The starting design is an antibody Fv set against an FtsK gamma domain-containing protein from the Telluria group. All structures and binding effects here are computed, not measured.

Target, possibly a single domain: MNSDEAGIPSDAVGQNTFSDALLAQAMSFVRLLEHAEGGLISSPETVLQIRFGFSLARSLALAKRLERLGCWSIYIDKDGLRQAQVLCP

Starting design: VH: QVQLQQSGAEVKKPGESLKISCEASGYSFTSSYIGWVRQMPGKGLEWMGIIYLRNSDTRYSPPFQGQVTITADRSITTAYLEWSSLKASDTAMYYCARSLNILNIAQFEPWGQGTLVTVSS VL: DIQMTQSPDSLAVSLGERATINCESSQTFYNPILETDGLAWYQQKPGQPPKLLISWVRYLASGVPDRFSGSGSGTSFTLTISSLQAEDVAVYYCQQGTIDGTTFGQGTRLEIK

This is the structural model for those sequences.
């Protein structure tokens, strides 16, 4: 089904749907972040939002998808901020 | 929900020392940077320096290196800006502001309410 | 040091018209990790602290009306207000940032014509 057929903006459609190509790009980006900032990434949803131009909701969904794929582990620190510990070398 | 509360206005004479504070409240900012920005009367914004609250790592804008000291007490999530010897040219509004951006020093939000420092004989 | 120069220093625009403020840097400050520029815009009204309007060239801060937009690349950046409102009278600042430091532009005063 074409996402434009219903008149829904493209960025609203597919918030929880990510192609294999996009996931590969995201995993490569996480490795780049690890080299630049070390293995702990603060506010992973914001960094993904800026890099990929997604809505905050889609960026959160991508962050969780990368966690399910074993790329990183997301937790809330004692300050209430999301942190991602990189797991994928 | 994040708030920065600065210490009150100061009236000082040249040569006196001064330490002003910026307390972060709401969720803690230990994973954040706190920057200091000067605004002289009728002038623009000047970045003075920044401190990472988690480890007190500091960085100064070159004109301010050696002119002020930025410190923090992470147990109370507070940053400080200190002069050992004030000059009349230090008369200005001083703001603190938070940055969460670990990839650059920018995107300050929120800002403290400002501390007016007046230095006159 | 990266110098940021805004133009014009002041401008007057009629209500409902487009306002455009430019910011030029002395050198590039592209972030290769995020594949964009560390460029922010702020609004400051008299007696108030600055308020973040836009981050990373074009991302609106929370609560900022969509009449505000940002664009640019390289050394040249633009803040646009598509339809000026009375509450938009303020001084506007651009800011560049890298991992090493940050600088503000000198400010642009926006008034109603």
């Amino acid at each position: 089904m074409n996402s434009d057929e219903a008149g829904i903006p493209s960025d609203a459609v597919g918030q929880n749907t990510f192609s294999d190509a996009l996931l590969a790009q995201a995993m490569s980006f996480v490795r780049l972040l690890e080299h630049a900032e070390g293995g702990l990434i603060s506010s992973p949803e914001t960094v993904l939002q800026i890099r990929f131009g997604f809505s905050l909701a889609r960026s959160l969904a991508l962050a969780k998808r990368l966690e399910r794929l074993g790329c990183w582990s997301i937790y809330i620190d004692k300050d209430g901020l999301r942190q991602a510990q990189v797991l994928c070398p | 929900q994040v708030q920065l509360q600065q210490s009150g206005a100061e009236v000082k004479k040249p040569g006196e020392s001064l330490k002003i504070s910026c307390e972060a409240s709401g969720y803690s900012f230990t994973s954040s940077y706190i920057g200091w920005v000067r605004q002289m009367p009728g002038k623009g914004l000047e970045w003075m320096g920044i401190i990472y609250l988690r480890n007190s790592d500091t960085r100064y804008s070159p004109p301010f290196q050696g002119q002020v000291t930025i410190t923090a007490d992470r147990s109370i999530t507070t940053a400080y800006l200190e002069w050992s010897s004030l000059k009349a040219s230090d008369t200005a509004m001083y703001y603190c502001a938070r940055s969460l951006n670990i990839l650059n020093i920018a995107q300050f939000e929120p800002w403290g309410q400002g501390t007016l420092v007046t230095v006159s004989s | 040091d990266i110098q940021m120069t805004q133009s014009p220093d002041s401008l007057a625009v009629s209500l409902g018209e487009r306002a455009t403020i430019n910011c030029e840097s002395s050198q590039t400050f592209y972030n290769p990790i995020l594949e964009t520029d560390g460029l922010a815009w702020y609004q400051q009204k008299p007696g108030q602290p600055p308020k973040l309007l836009i981050s990373w060239v074009r991302y609106l801060a929370s609560g900022v009306p969509d009449r505000f937009s940002g664009s640019g690349s390289g050394t040249s950046f633009t803040l646009t207000i598509s339809s000026l409102q009375a509450e938009d009278v303020a001084v506007y600042y651009c800011q560049q940032g890298t991992i090493d430091g940050t600088t503000f532009g000198q400010g642009t005063r926006l008034e109603i014509k």

Numbering runs sequentially along each chain, and binder residues are marked heavy or light. Light I33 rests on target F29 and L32, light L34 on target F29 and I50, and light W56 and Y59 on target I50. Light E35 forms a salt bridge with target R51. Heavy I102 and L103 meet target E37, the leucine also reaching target L33, while heavy Y27 lies against target D79.

Each mutant is built on, and compared with, the best design so far, called the incumbent.

Q: How would heavy S28H, in CDR-H1, change engagement with the target?

A: Predicted engagement is about unchanged, so the incumbent stays. Serine grazes target D79 and L81. Histidine lies against target D77, and the heavy 27 and 28 backbones hydrogen-bond to target D79, but heavy I102 leaves target E37.

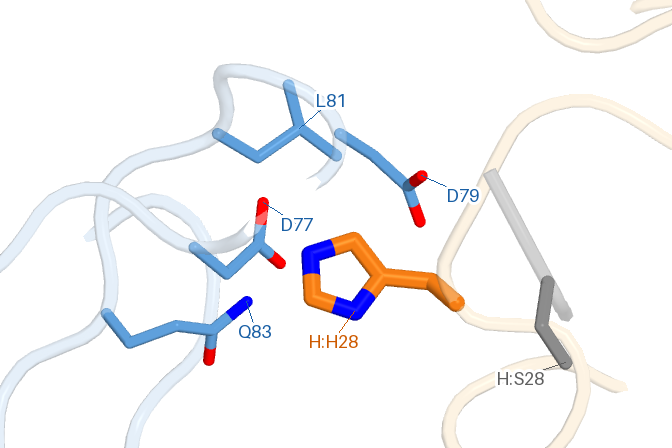
Heavy S28H near target D77, D79, L81 and Q83, with the old side chain gray, the new orange and target residues blue. The close-ups each come from a single predicted structure, whose polar contacts are dashed; only those that persist from model to model count as bonds in the text.

Q: Would you keep or drop light W56D, in CDR-L2?

A: Drop it; predicted binding suffers. Tryptophan covers target I50, and the mutant has no reliable placement. A small, charged aspartate is probably a poor partner for that hydrophobic side chain.

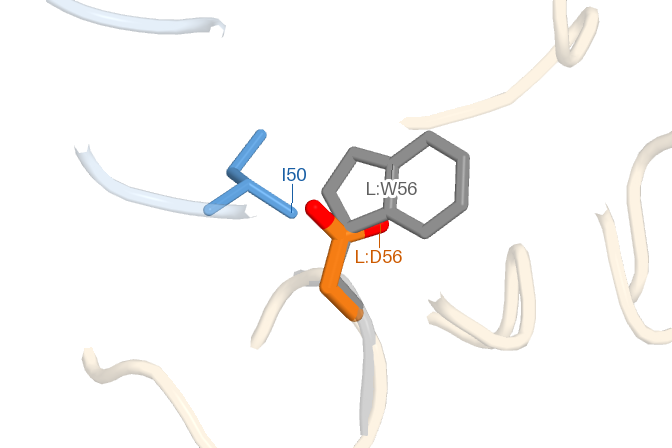
Light W56D beside target I50, overlaid on the earlier pose.

Q: What happens to affinity with heavy S28R?

A: Predicted affinity holds about steady, and the incumbent remains. Arginine only brushes target K78 and D79, forming no salt bridge, and heavy I102 loses its contact with target E37.

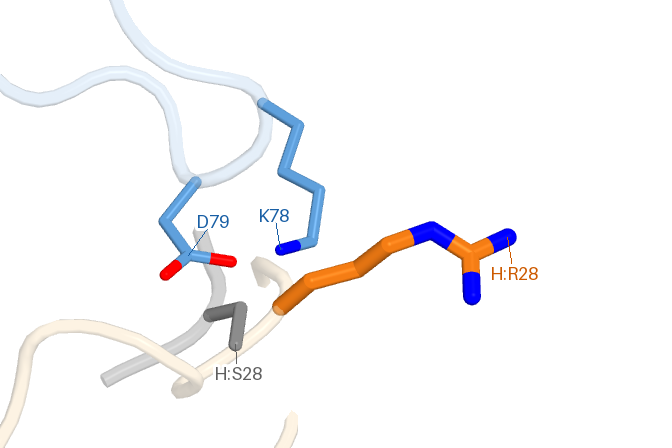
Heavy S28R near target K78 and D79.

Q: Does heavy R54H, in CDR-H2, make the binder bind better?

A: No, it is predicted to bind worse and is dropped. Arginine only skims target L40, yet the mutant cannot be placed with confidence. So faint a contact does not explain the loss.

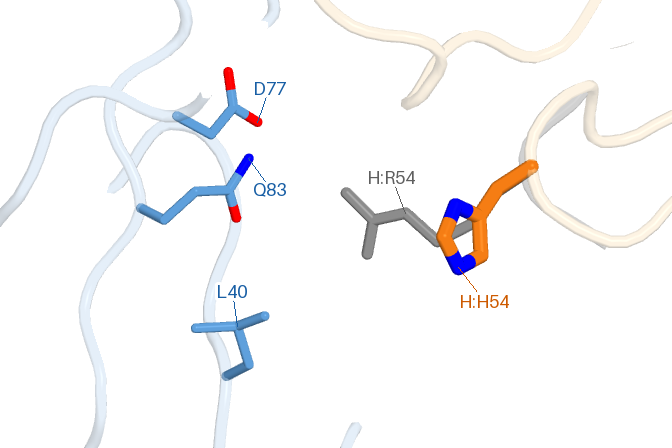
Heavy R54H near target L40, D77 and Q83, overlaid on the earlier pose.

Q: How would heavy N101E, in CDR-H3, change engagement?

A: It strengthens predicted engagement, and this mutant becomes the incumbent. Neither side chain touches the target steadily, and heavy I102 and L103 lose contact with target E37 and L33, respectively. The contacts leave the gain unexplained.

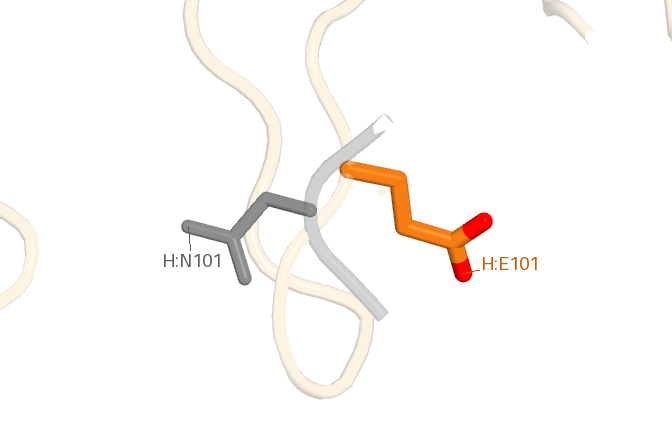
Heavy N101E, with no target residue close enough to draw.

Q: Would you keep or drop heavy L103I, in CDR-H3?

A: Drop it; predicted binding suffers badly. Leucine rests against target E37, while the isoleucine mutant finds no dependable pose. Both are hydrophobic, so branching nearer the backbone may be what fits poorly.

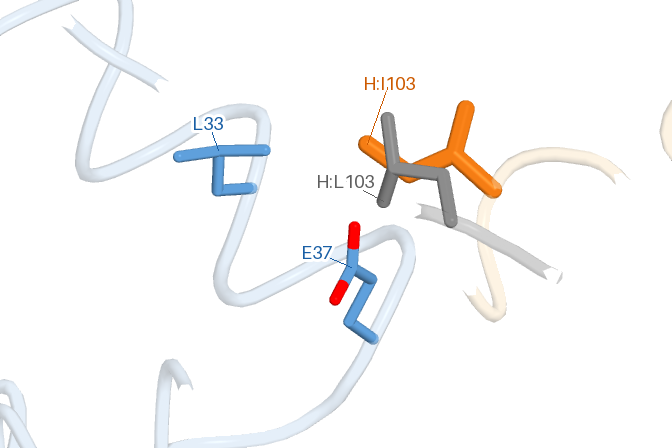
Heavy L103I near target L33 and E37.

Q: What happens to affinity with light L34T, in CDR-L1?

A: Predicted affinity falls sharply, and the mutant is dropped. Leucine spans target F29 and I50, whereas the mutant's placement is uncertain. Threonine is probably too short and polar to bridge this hydrophobic patch.

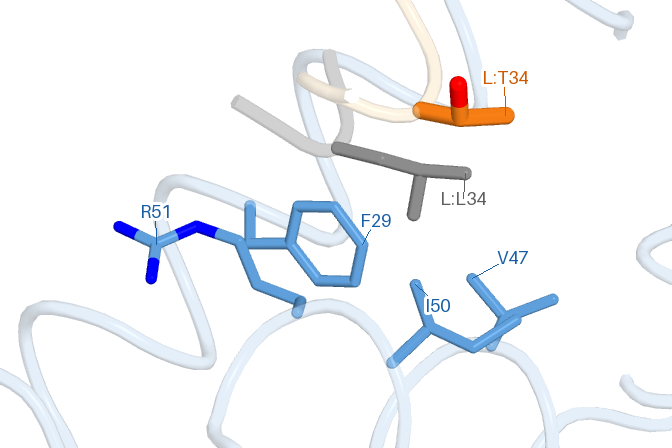
Light L34T near target F29, V47, I50 and R51, overlaid on the earlier pose.

Q: Do heavy Y27T, S28G and T30V, together in CDR-H1, improve binding?

A: No, predicted binding worsens, and all are dropped. In the incumbent, heavy Y27 leans on target D79, heavy S28 grazes it, and heavy T30 has no steady partner. The mutant lacks a reliable pose. Losing the ring or loosening the loop could matter, but no single mutation can be blamed.

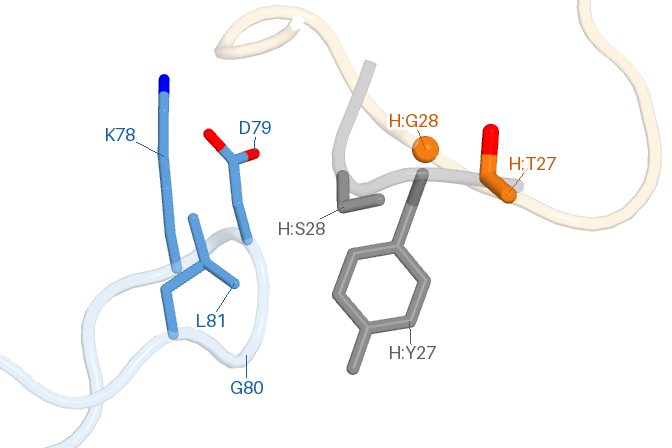
Heavy Y27T and S28G near target K78, D79, G80 and L81, overlaid on the earlier pose.

Q: How would heavy S28T change engagement?

A: It leaves predicted engagement much the same, and the incumbent stands. Threonine skims target D79 just as serine does, so its extra methyl appears to add little.

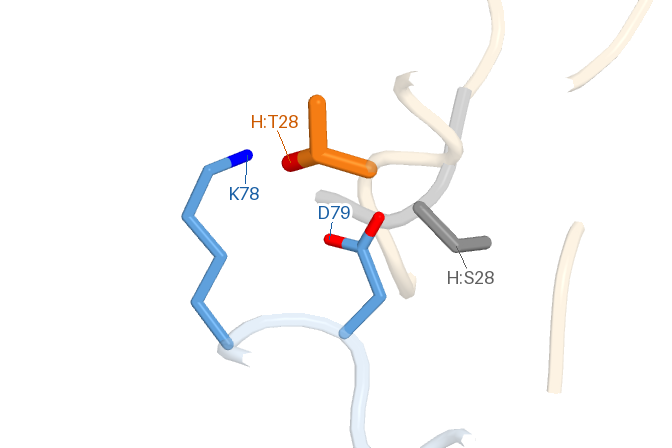
Heavy S28T near target K78 and D79.

Q: Would you keep or drop heavy S31H, in CDR-H1?

A: Either way; predicted binding hardly shifts, so the incumbent stays. Serine hydrogen-bonds to target D79. Histidine instead hydrogen-bonds to target D77 and Q83 and rests on target L81. Heavy E101 also comes close to the like-charged target E37, which may offset any benefit.

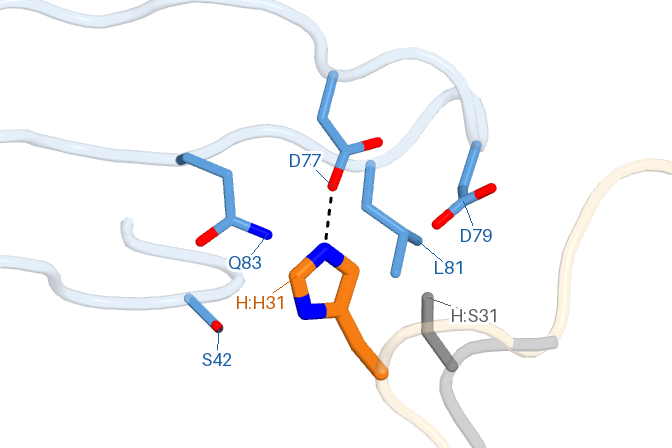
Heavy S31H among target S42, D77, D79, L81 and Q83.

Q: What happens to affinity with heavy S32Y, in CDR-H1?

A: Predicted affinity stays roughly level, and the mutation is not carried forward. Serine has no steady contact, while tyrosine reaches target L81. That extra packing seems to count for little.

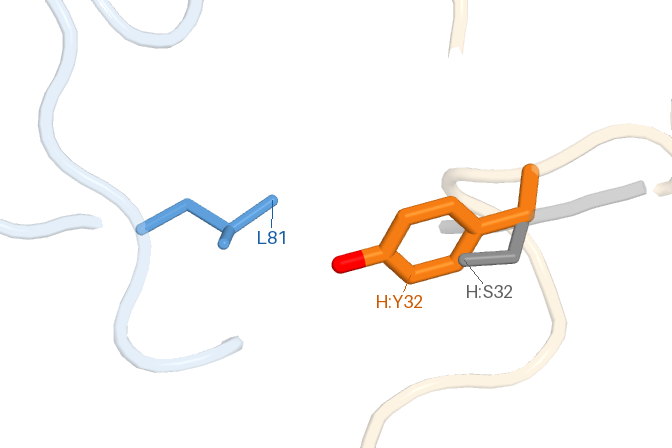
Heavy S32Y beside target L81.

Q: Does light Y59L, in CDR-L2, make the binder bind better?

A: Yes, predicted binding goes up greatly, making this the new incumbent. Tyrosine sits on target I50 and hydrogen-bonds to its backbone. Leucine gives up that bond but nestles against both target Q49 and I50, suggesting that a close nonpolar fit matters more here.

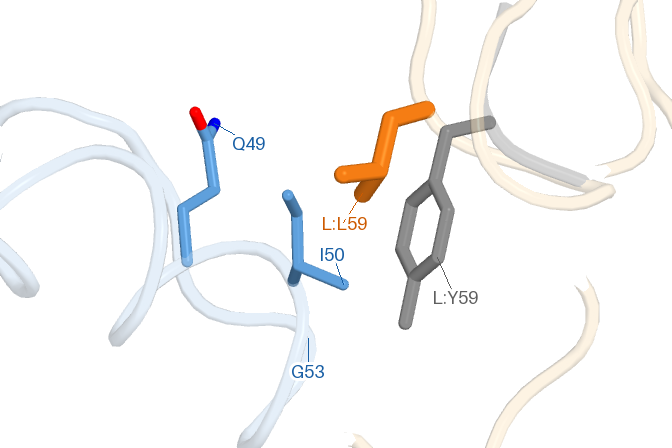
Light Y59L near target Q49, I50 and G53.

Q: How would heavy N104R, in CDR-H3, change engagement?

A: Predicted engagement is essentially unchanged, and the incumbent remains. Neither asparagine nor arginine makes steady contact with the target.

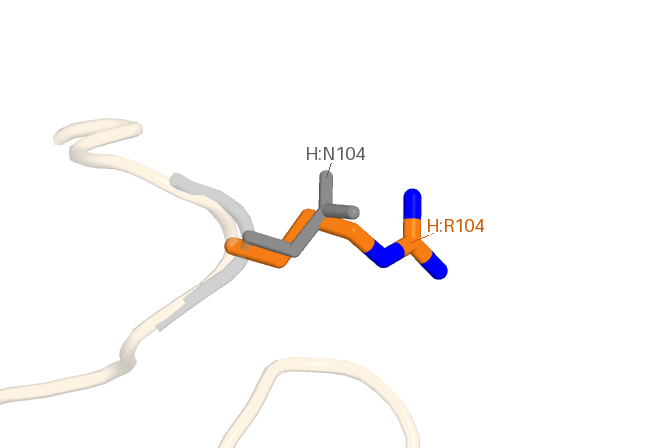
Heavy N104R, with no target residue close enough to draw.

Q: Would you keep or drop heavy N104R combined with light T36S in CDR-L1 and light I99R in CDR-L3?

A: Keep them; predicted binding improves, and the triple mutant becomes the incumbent. Light R99 forms a salt bridge with target E37, where isoleucine had no steady contact. Light S36 grazes target I50 as threonine did, heavy R104 still has no steady partner, and heavy I102 gains contact with target V47. The bridge is a plausible contributor, but this mutant alone cannot assign credit.

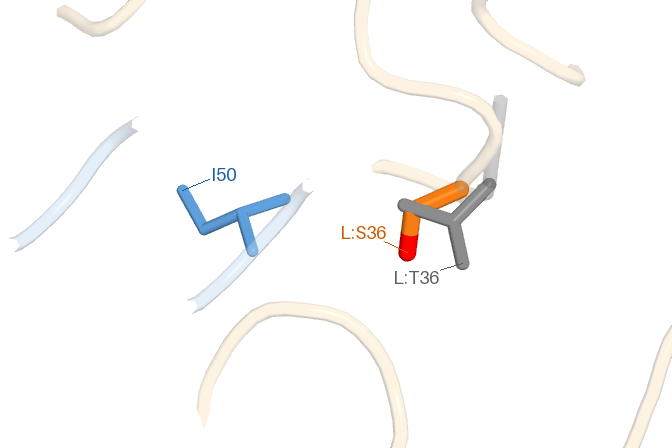
Light T36S beside target I50.

Q: What happens to affinity with heavy S28V?

A: Predicted affinity holds about steady, so serine stays. Valine likewise only brushes target D79. Histidine, arginine, threonine and valine all make little difference here, suggesting a tolerant position at the interface's edge.

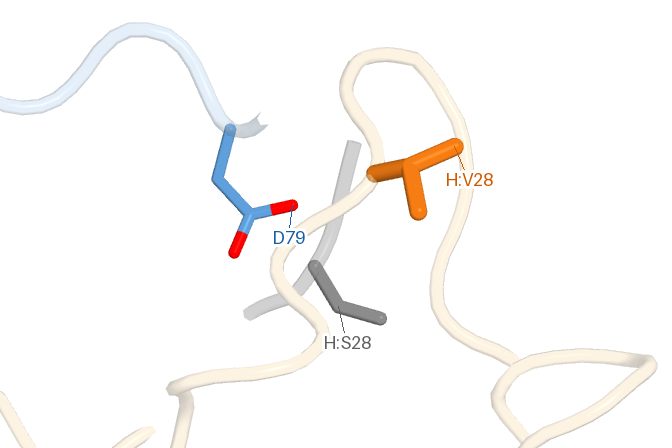
Heavy S28V beside target D79.

Q: Does light R99M make the binder bind better?

A: No, it is predicted to bind worse, so arginine stays. Methionine is long but uncharged, loses the salt bridge with target E37 and finds no steady replacement. This single change supports a role for the charge pair in the preceding gain.

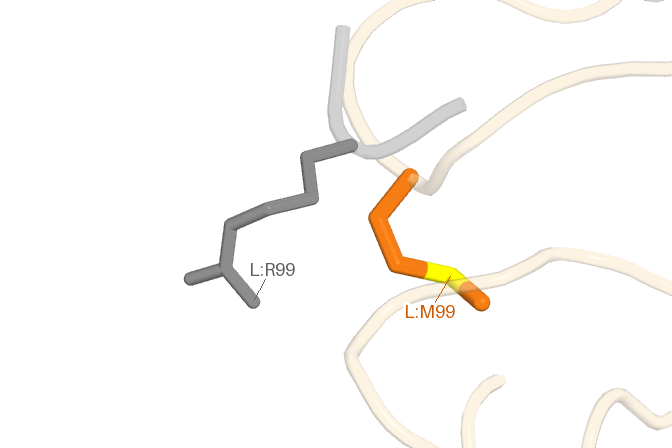
Light R99M, with no target residue close enough to draw.

Q: How would heavy L103I change engagement in the present incumbent?

A: It weakens predicted engagement and is dropped again. This time isoleucine retains leucine's contact with target E37, and the heavy S28 backbone gains a hydrogen bond to target D79, but heavy I102 leaves target V47. Both results are consistent with isoleucine's shape unsettling the loop.

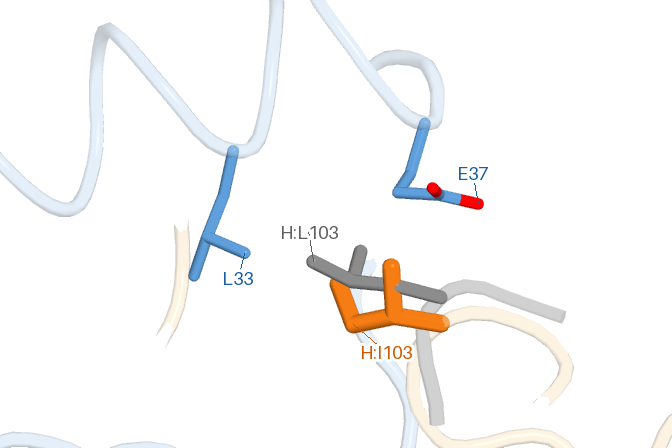
Heavy L103I near target L33 and E37.

Q: Would you keep or drop light S36P?

A: Drop it; predicted binding suffers heavily. Proline presses on target I50, which serine only grazes, yet heavy I102 loses target V47. Proline's rigid backbone may distort CDR-L1, outweighing the added contact.

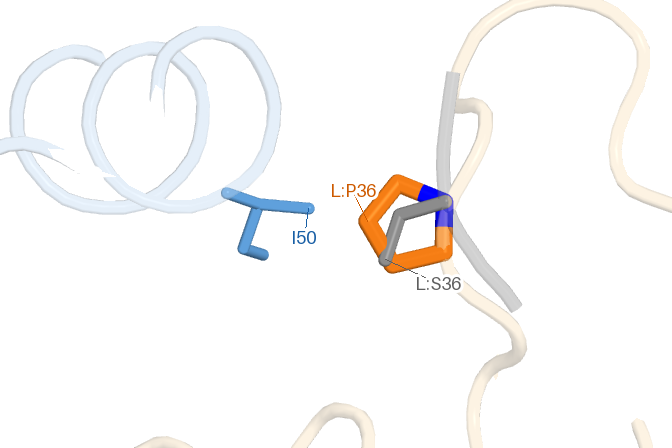
Light S36P beside target I50.

The best design overall carries heavy N101E and N104R with light T36S, Y59L and I99R. It is predicted to bind far better than the start, with moderate confidence in its modelled interface.

Final design: VH: QVQLQQSGAEVKKPGESLKISCEASGYSFTSSYIGWVRQMPGKGLEWMGIIYLRNSDTRYSPPFQGQVTITADRSITTAYLEWSSLKASDTAMYYCARSLEILRIAQFEPWGQGTLVTVSS VL: DIQMTQSPDSLAVSLGERATINCESSQTFYNPILESDGLAWYQQKPGQPPKLLISWVRLLASGVPDRFSGSGSGTSFTLTISSLQAEDVAVYYCQQGTRDGTTFGQGTRLEIK

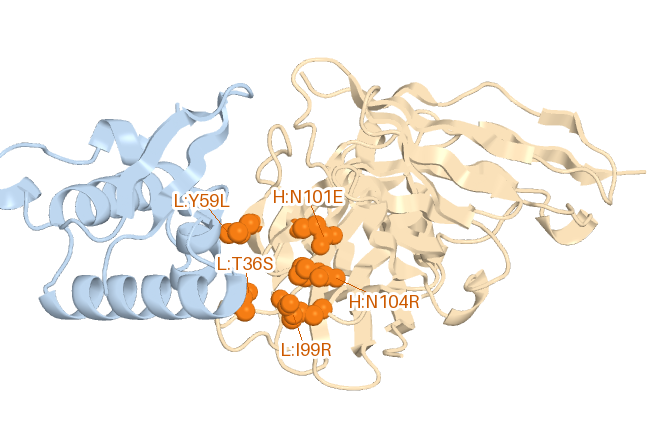
The final complex, with the target pale blue, the binder pale orange and side chains that differ from the start as orange spheres.

The predictions favor hydrophobic coverage of the helical surface around target I50. Light L34 spans target F29, V47 and I50, light W56 covers target I50, light L59 fits against target Q49 and I50, and heavy I102 meets target T46, V47 and I50. Opposite charges flank this patch: light R99 pairs with target E37, and light E35, never varied, with target R51. Heavy 103 prefers leucine against target E37, and glutamate is favored at heavy 101 for reasons the contacts do not reveal.

The predictions disfavor small polar or charged replacements at light 34 and 56, losing the positive charge at light 99, proline at light 36, isoleucine at heavy 103, histidine at heavy 54 and the combined change at heavy 27, 28 and 30. Extra CDR-H1 contacts around target D79 bring little predicted benefit.